# Design review: a nanobody against the WRN-1 HRDC domain

The target was the HRDC domain of the Caenorhabditis elegans ATP-dependent helicase wrn-1: PEKIDQLRSRLDDIRVGIANMHEVAPFQIVSNTVLDCFANLRPTSASNLEMIDGMSAQQKSRYGKRFVDCVVQFSKETGIA

The starting binder was a 119-residue nanobody: EVKLVESGGGLVQPGGSLRLSCAASGFTSRPIVTGWYRQTPGKQRDLVADILWNGSPNYGDSVKGRFTISRDNTKNTVYLQMNSLKPEDTAVYYCARVTKDRGEYYLYWGQGTQVTVSS

The site was mostly helical. Target Ile14, Gly17, Ile18 and Met21 formed a nonpolar patch, bordered by charged residues including Asp13, Lys65, Arg66 and Asp69. All three nanobody CDR loops reached it, as did framework Tyr37.

All structures and binding outcomes here were computed, not measured. Numbering runs sequentially along each chain, without an antibody scheme. Each candidate was built from, and compared with, the best design so far, called the incumbent.

## 1. T34M

After T34M, the binder showed about the same predicted affinity as the starting design, which remained the incumbent. In CDR1, threonine and methionine alike only grazed target Met21, so the longer side chain apparently found nothing more to hold.

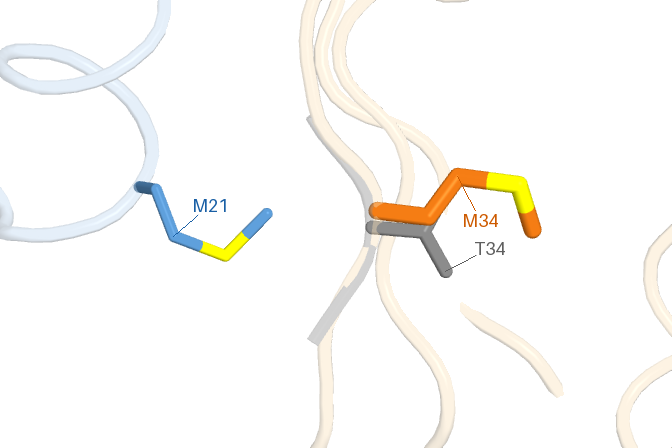
T34M beside target Met21, with the old side chain gray, the new one orange and target residues blue. Only one of the repeated predictions is pictured each time, with dashes for its possible hydrogen bonds; the text counts only contacts that most of the models share.

## 2. V33I and S56D

Once V33I and S56D were made, the binder was predicted to grip slightly more tightly, and both swaps were kept. CDR1 Ile33 lay against target Gly17 and Met21, as valine had. CDR2 Asp56 gained salt bridges to target Lys65 and Arg66, but traded a hydrogen bond with target Asp69 for a close approach of like charges. Neither swap could be credited alone.

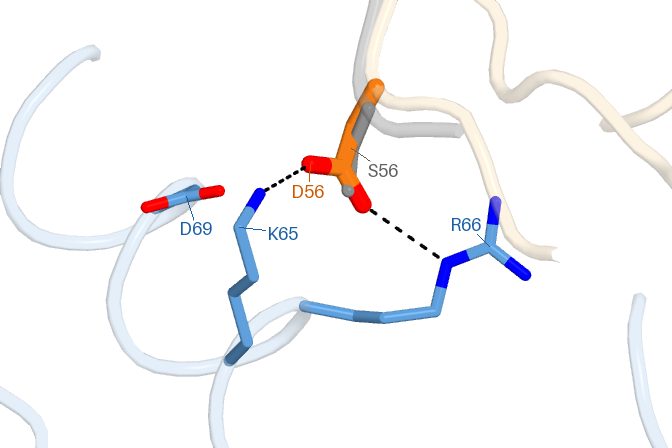
S56D with target Lys65, Arg66 and Asp69.

## 3. W53F and L107K

For W53F with L107K, the computed verdict was favorable, and this candidate became the incumbent. CDR3 Lys107 hydrogen-bonded to the backbone of target Asn20, which leucine had scarcely reached. CDR2 Phe53 held no consistent contact in this model, whereas tryptophan had rested on target Arg10 and Ile14. Binder Leu47 and Asp50 also settled against target Met21 as binder Val98 left it, so the gain had several possible sources.

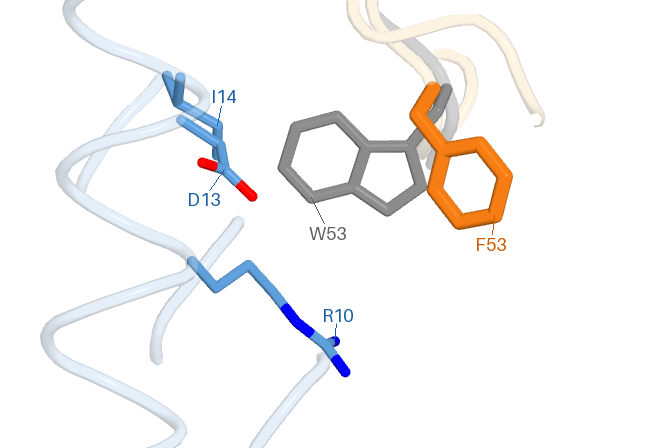
W53F with target Arg10, Asp13 and Ile14.

## 4. L52T and N58D

When it came to L52T and N58D, predicted binding stayed about where it was, and the incumbent stood. In CDR2, Thr52 preserved leucine's contacts with target Ile14 and Arg66, while residue 58 moved from target Arg66 into a salt bridge with target Arg62. Binder Asp56 lost its bridge to target Arg66, perhaps offsetting the new one.

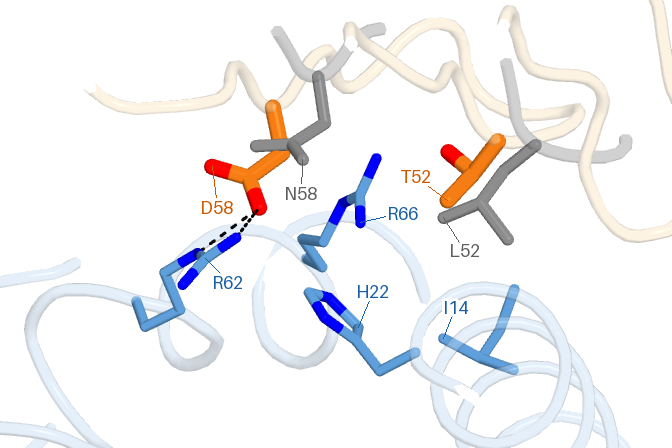
L52T and N58D with target Ile14, His22, Arg62 and Arg66.

## 5. D56A

After D56A, modelled affinity was on a par with the incumbent's, and the swap was not kept. Alanine gave up the salt bridges to target Lys65 and Arg66 but retained the backbone hydrogen bond to the latter. Relief from repulsion by target Asp69 may have compensated, or the bridges may have been worth little.

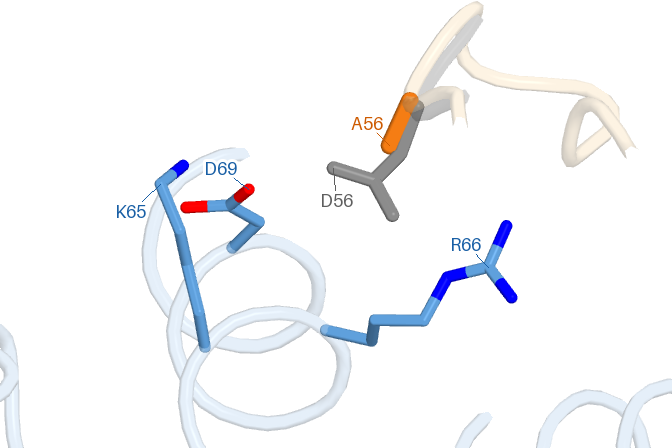
D56A with target Lys65, Arg66 and Asp69.

## 6. I33F and Y105H

With I33F and Y105H in place, the predicted grip was far looser, and both were dropped. Binder Phe33 still met target Gly17 and Met21. CDR3 His105 kept tyrosine's hydrogen bond to target Asp13 but no longer packed against it. A bulky ring at 33 may have pushed the binder away from the helix, although the smaller ring at 105 could also have been responsible.

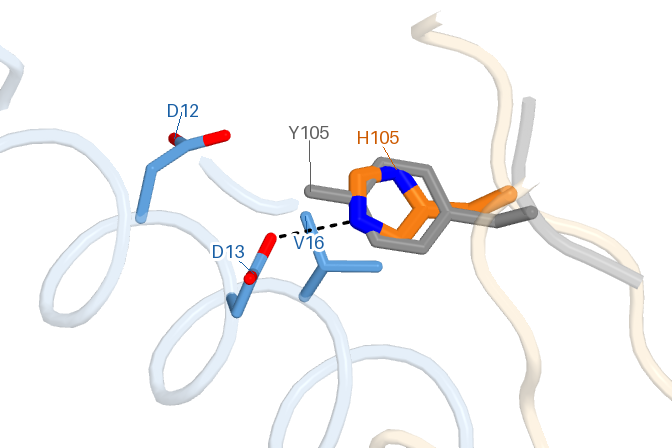
Y105H with target Asp12, Asp13 and Val16.

## 7. N54H

On N54H, the computed verdict was neutral, leaving the incumbent in place. CDR2 Asn54 had only brushed target Asp69, Cys70 and Gln73. Histidine leaned on that glutamine, but packing against a flexible polar side chain seemed to add little.

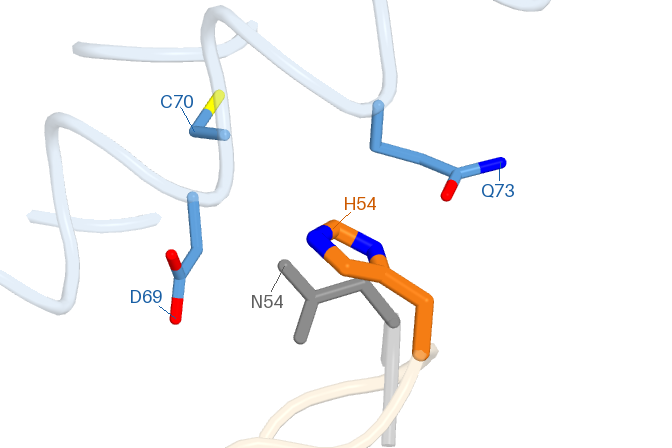
N54H with target Asp69, Cys70 and Gln73.

## 8. I33V and D50M

As for I33V with D50M, predicted binding got worse, and neither was retained. Binder Val33 touched the same residues as isoleucine. CDR2 Met50 kept contact with target Met21 and reached target Ile18, but could not replace aspartate's salt bridge to target Arg66. Losing that charge pair was a plausible cause, though the smaller residue at 33 may have contributed.

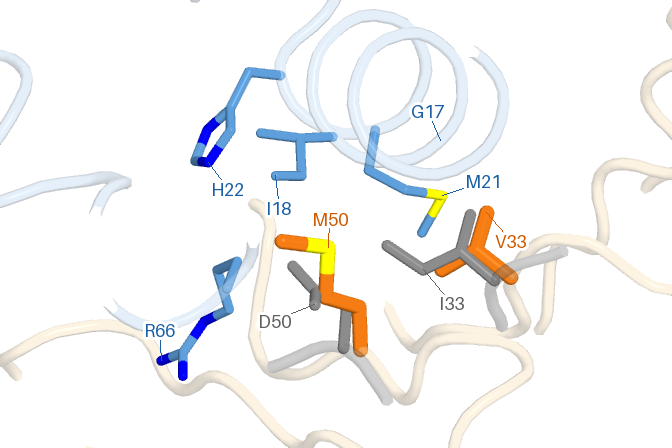
I33V and D50M with target Gly17, Ile18, Met21, His22 and Arg66.

## 9. D56S and V98S

After D56S and V98S, the binder showed a large loss in predicted affinity and was set aside. Binder Ser56 exchanged its salt bridges for a hydrogen bond to target Asp69. CDR3 Ser98 hydrogen-bonded to target Asn20, where valine had packed, and touched target Met21, while framework Leu47 lost target Met21 and His22. Since position 56 had tolerated alanine, suspicion fell on placing polar Ser98 beside the nonpolar patch.

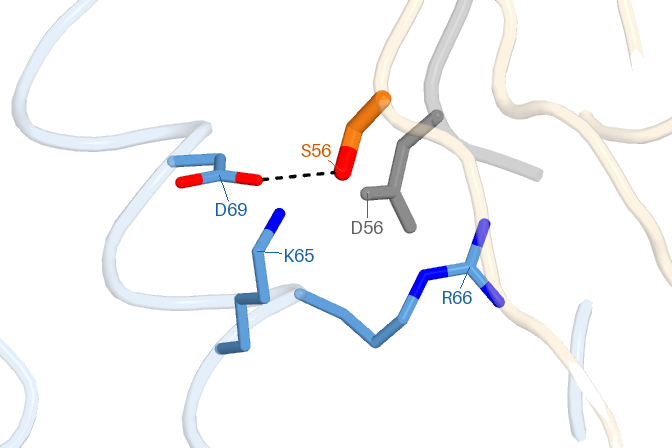
D56S with target Lys65, Arg66 and Asp69.

## 10. I33L and D56S

Once I33L and D56S were made, the binder was expected to hold more loosely than the incumbent, which stayed. Binder Leu33 still covered target Gly17 and Met21, and binder Ser56 kept only the backbone hydrogen bond to target Arg66. Given the earlier tolerance at 56, leucine's different branching may have fitted less well, though its contacts did not show this.

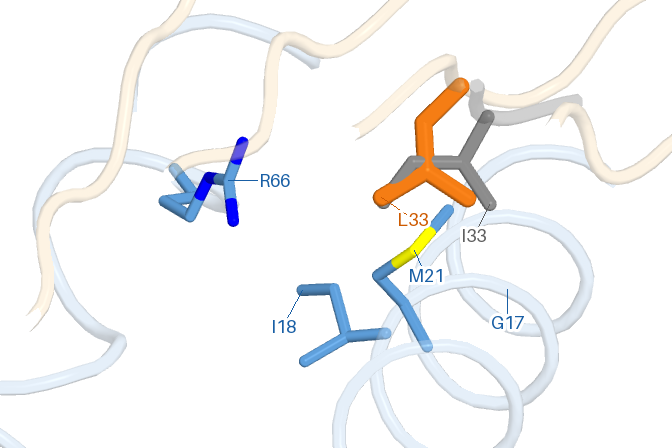
I33L with target Gly17, Ile18, Met21 and Arg66.

## 11. N58D

For N58D alone, the predicted verdict was slightly favorable, and the swap was carried forward. Binder Asn58 had rested against target Arg66, whereas aspartate only skimmed target Arg62 and Arg66. Direct contacts did not explain the gain. Longer-range attraction to those arginines was possible, with L52T perhaps masking it in candidate 4.

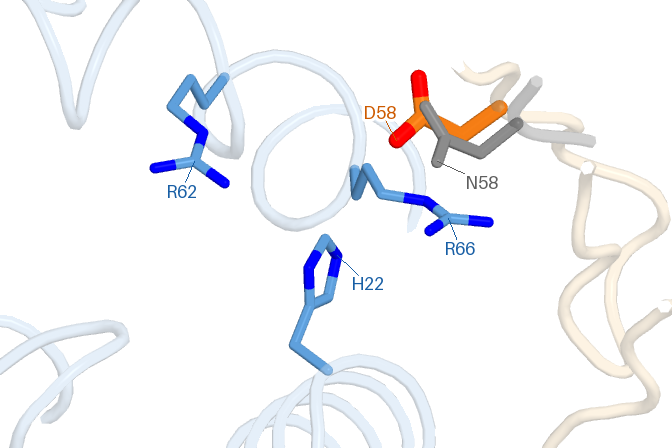
N58D with target His22, Arg62 and Arg66.

## 12. D50L and P57Q

When it came to D50L and P57Q in CDR2, modelled binding got far worse, and both were discarded. Leu50 stayed on target Met21 but forfeited the salt bridge to target Arg66. Gln57 made a backbone hydrogen bond to that arginine, which proline had hardly touched. As in candidate 8, removing the charge at 50 accompanied a loss, though removing proline could also have loosened the loop.

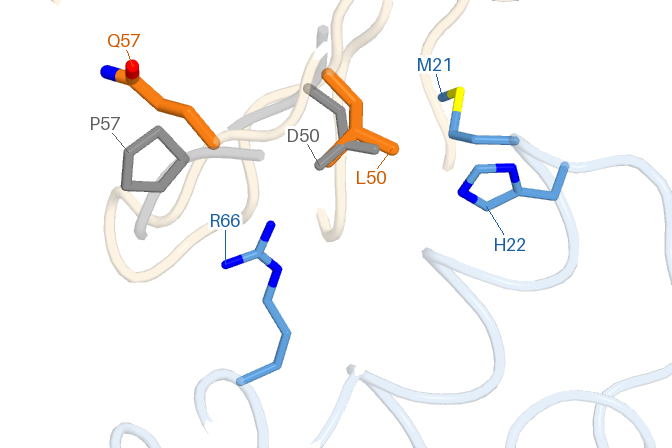
D50L and P57Q with target Met21, His22 and Arg66.

## 13. I33Y and Y105I

After I33Y and Y105I, predicted affinity fell far below the incumbent's, and the pair was rejected. The binder could not be placed reliably on the target, so no new contacts could be read. Like candidate 6, it introduced a ring where isoleucine had faced target Gly17 and Met21, and removed the tyrosine that met target Asp13 and Val16. The two effects could not be separated.

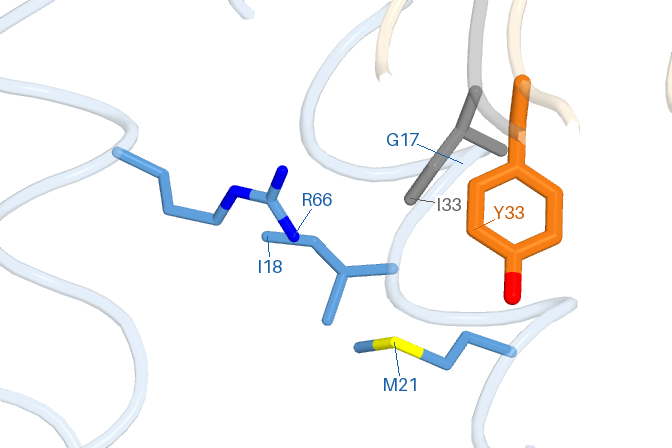
I33Y with target Gly17, Ile18, Met21 and Arg66.

## 14. G35W and K107Q

With G35W and K107Q made, the computed grip was looser, and the incumbent held. CDR1 Trp35 pressed on target Met21, which glycine had barely reached, but framework Tyr37 lost its packing and hydrogen bond there, suggesting crowding. Binder Gln107 also lacked lysine's bond to the backbone of target Asn20. Either change could have mattered.

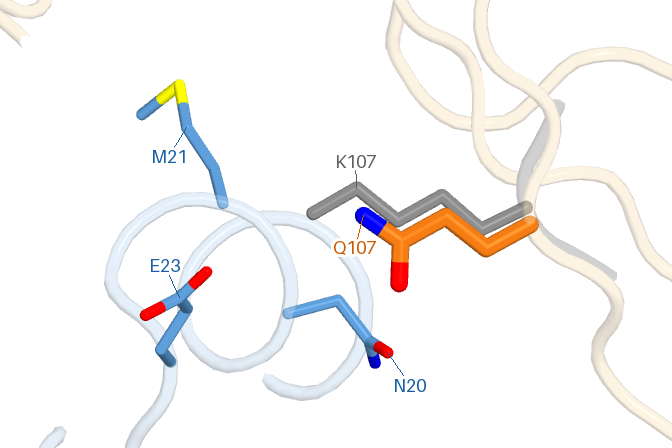
K107Q with target Asn20, Met21 and Glu23.

## 15. R30P

On R30P, the modelled verdict was neutral, and arginine stayed. Proline removed a CDR1 salt bridge to target Asp13 and made no lasting contact of its own. The bridge appeared dispensable, perhaps because binder Lys100 and Tyr105 already engaged that aspartate.

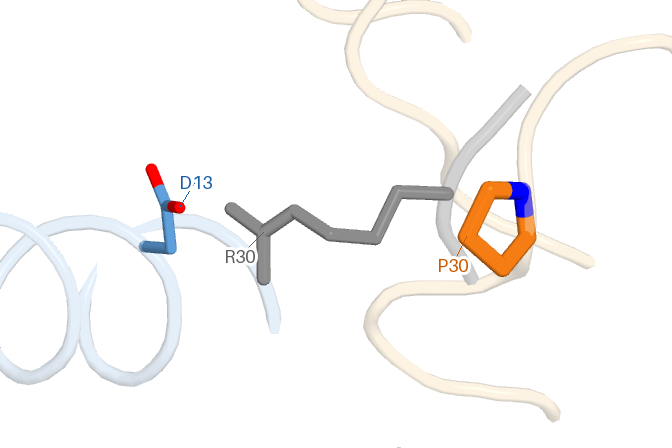
R30P with target Asp13.

## 16. D56S

As for D56S alone, predicted binding stayed roughly level, and the incumbent was unchanged. Serine lost both salt bridges but hydrogen-bonded to target Arg66 and preserved the backbone bond there. This strengthened the inference that V98S and I33L drove the losses in candidates 9 and 10, although those binders lacked Asp58.

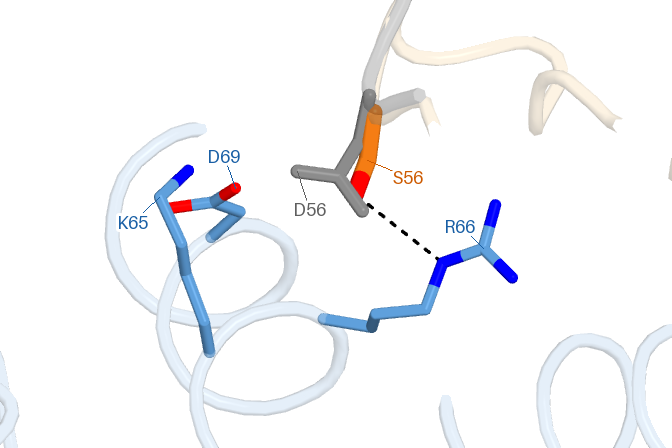
D56S with target Lys65, Arg66 and Asp69.

## The best design and what the target wants

Candidate 11 was the best overall, carrying V33I, W53F, S56D, N58D and L107K: EVKLVESGGGLVQPGGSLRLSCAASGFTSRPIITGWYRQTPGKQRDLVADILFNGDPDYGDSVKGRFTISRDNTKNTVYLQMNSLKPEDTAVYYCARVTKDRGEYYKYWGQGTQVTVSS

It was predicted to bind far better than the start, with a confidently modelled interface in which binder Phe53 did rest on target Arg10 and Ile14.

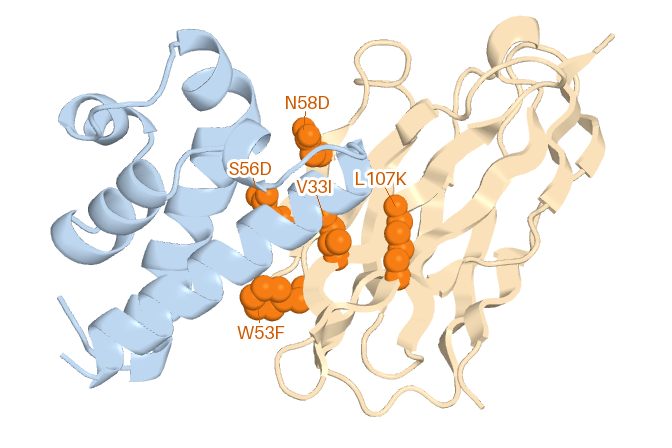
The final complex, with the target pale blue, the binder pale orange and side chains that differ from the start as orange spheres.

The predictions favored close, largely nonpolar packing along the target helix from Ile14 to Met21, supplied by binder Ile33, Tyr37, Leu47, Leu52 and Val98. Around it, they favored an acidic binder Asp50 facing target Arg66, binder Lys100 and Tyr105 on target Asp13, and a hydrogen-bond donor such as binder Lys107 reaching the backbone of target Asn20. Aspartate at binder position 58 helped slightly, while positions 30, 34, 54 and 56 tolerated the single swaps tried.

On the binder, the predictions argued against rings or leucine at 33, tryptophan at 35, nonpolar residues at 50, serine at 98, glutamine at 107 and replacing Tyr105. Each of those cautions came from paired swaps, so the blame on any one position remained an inference.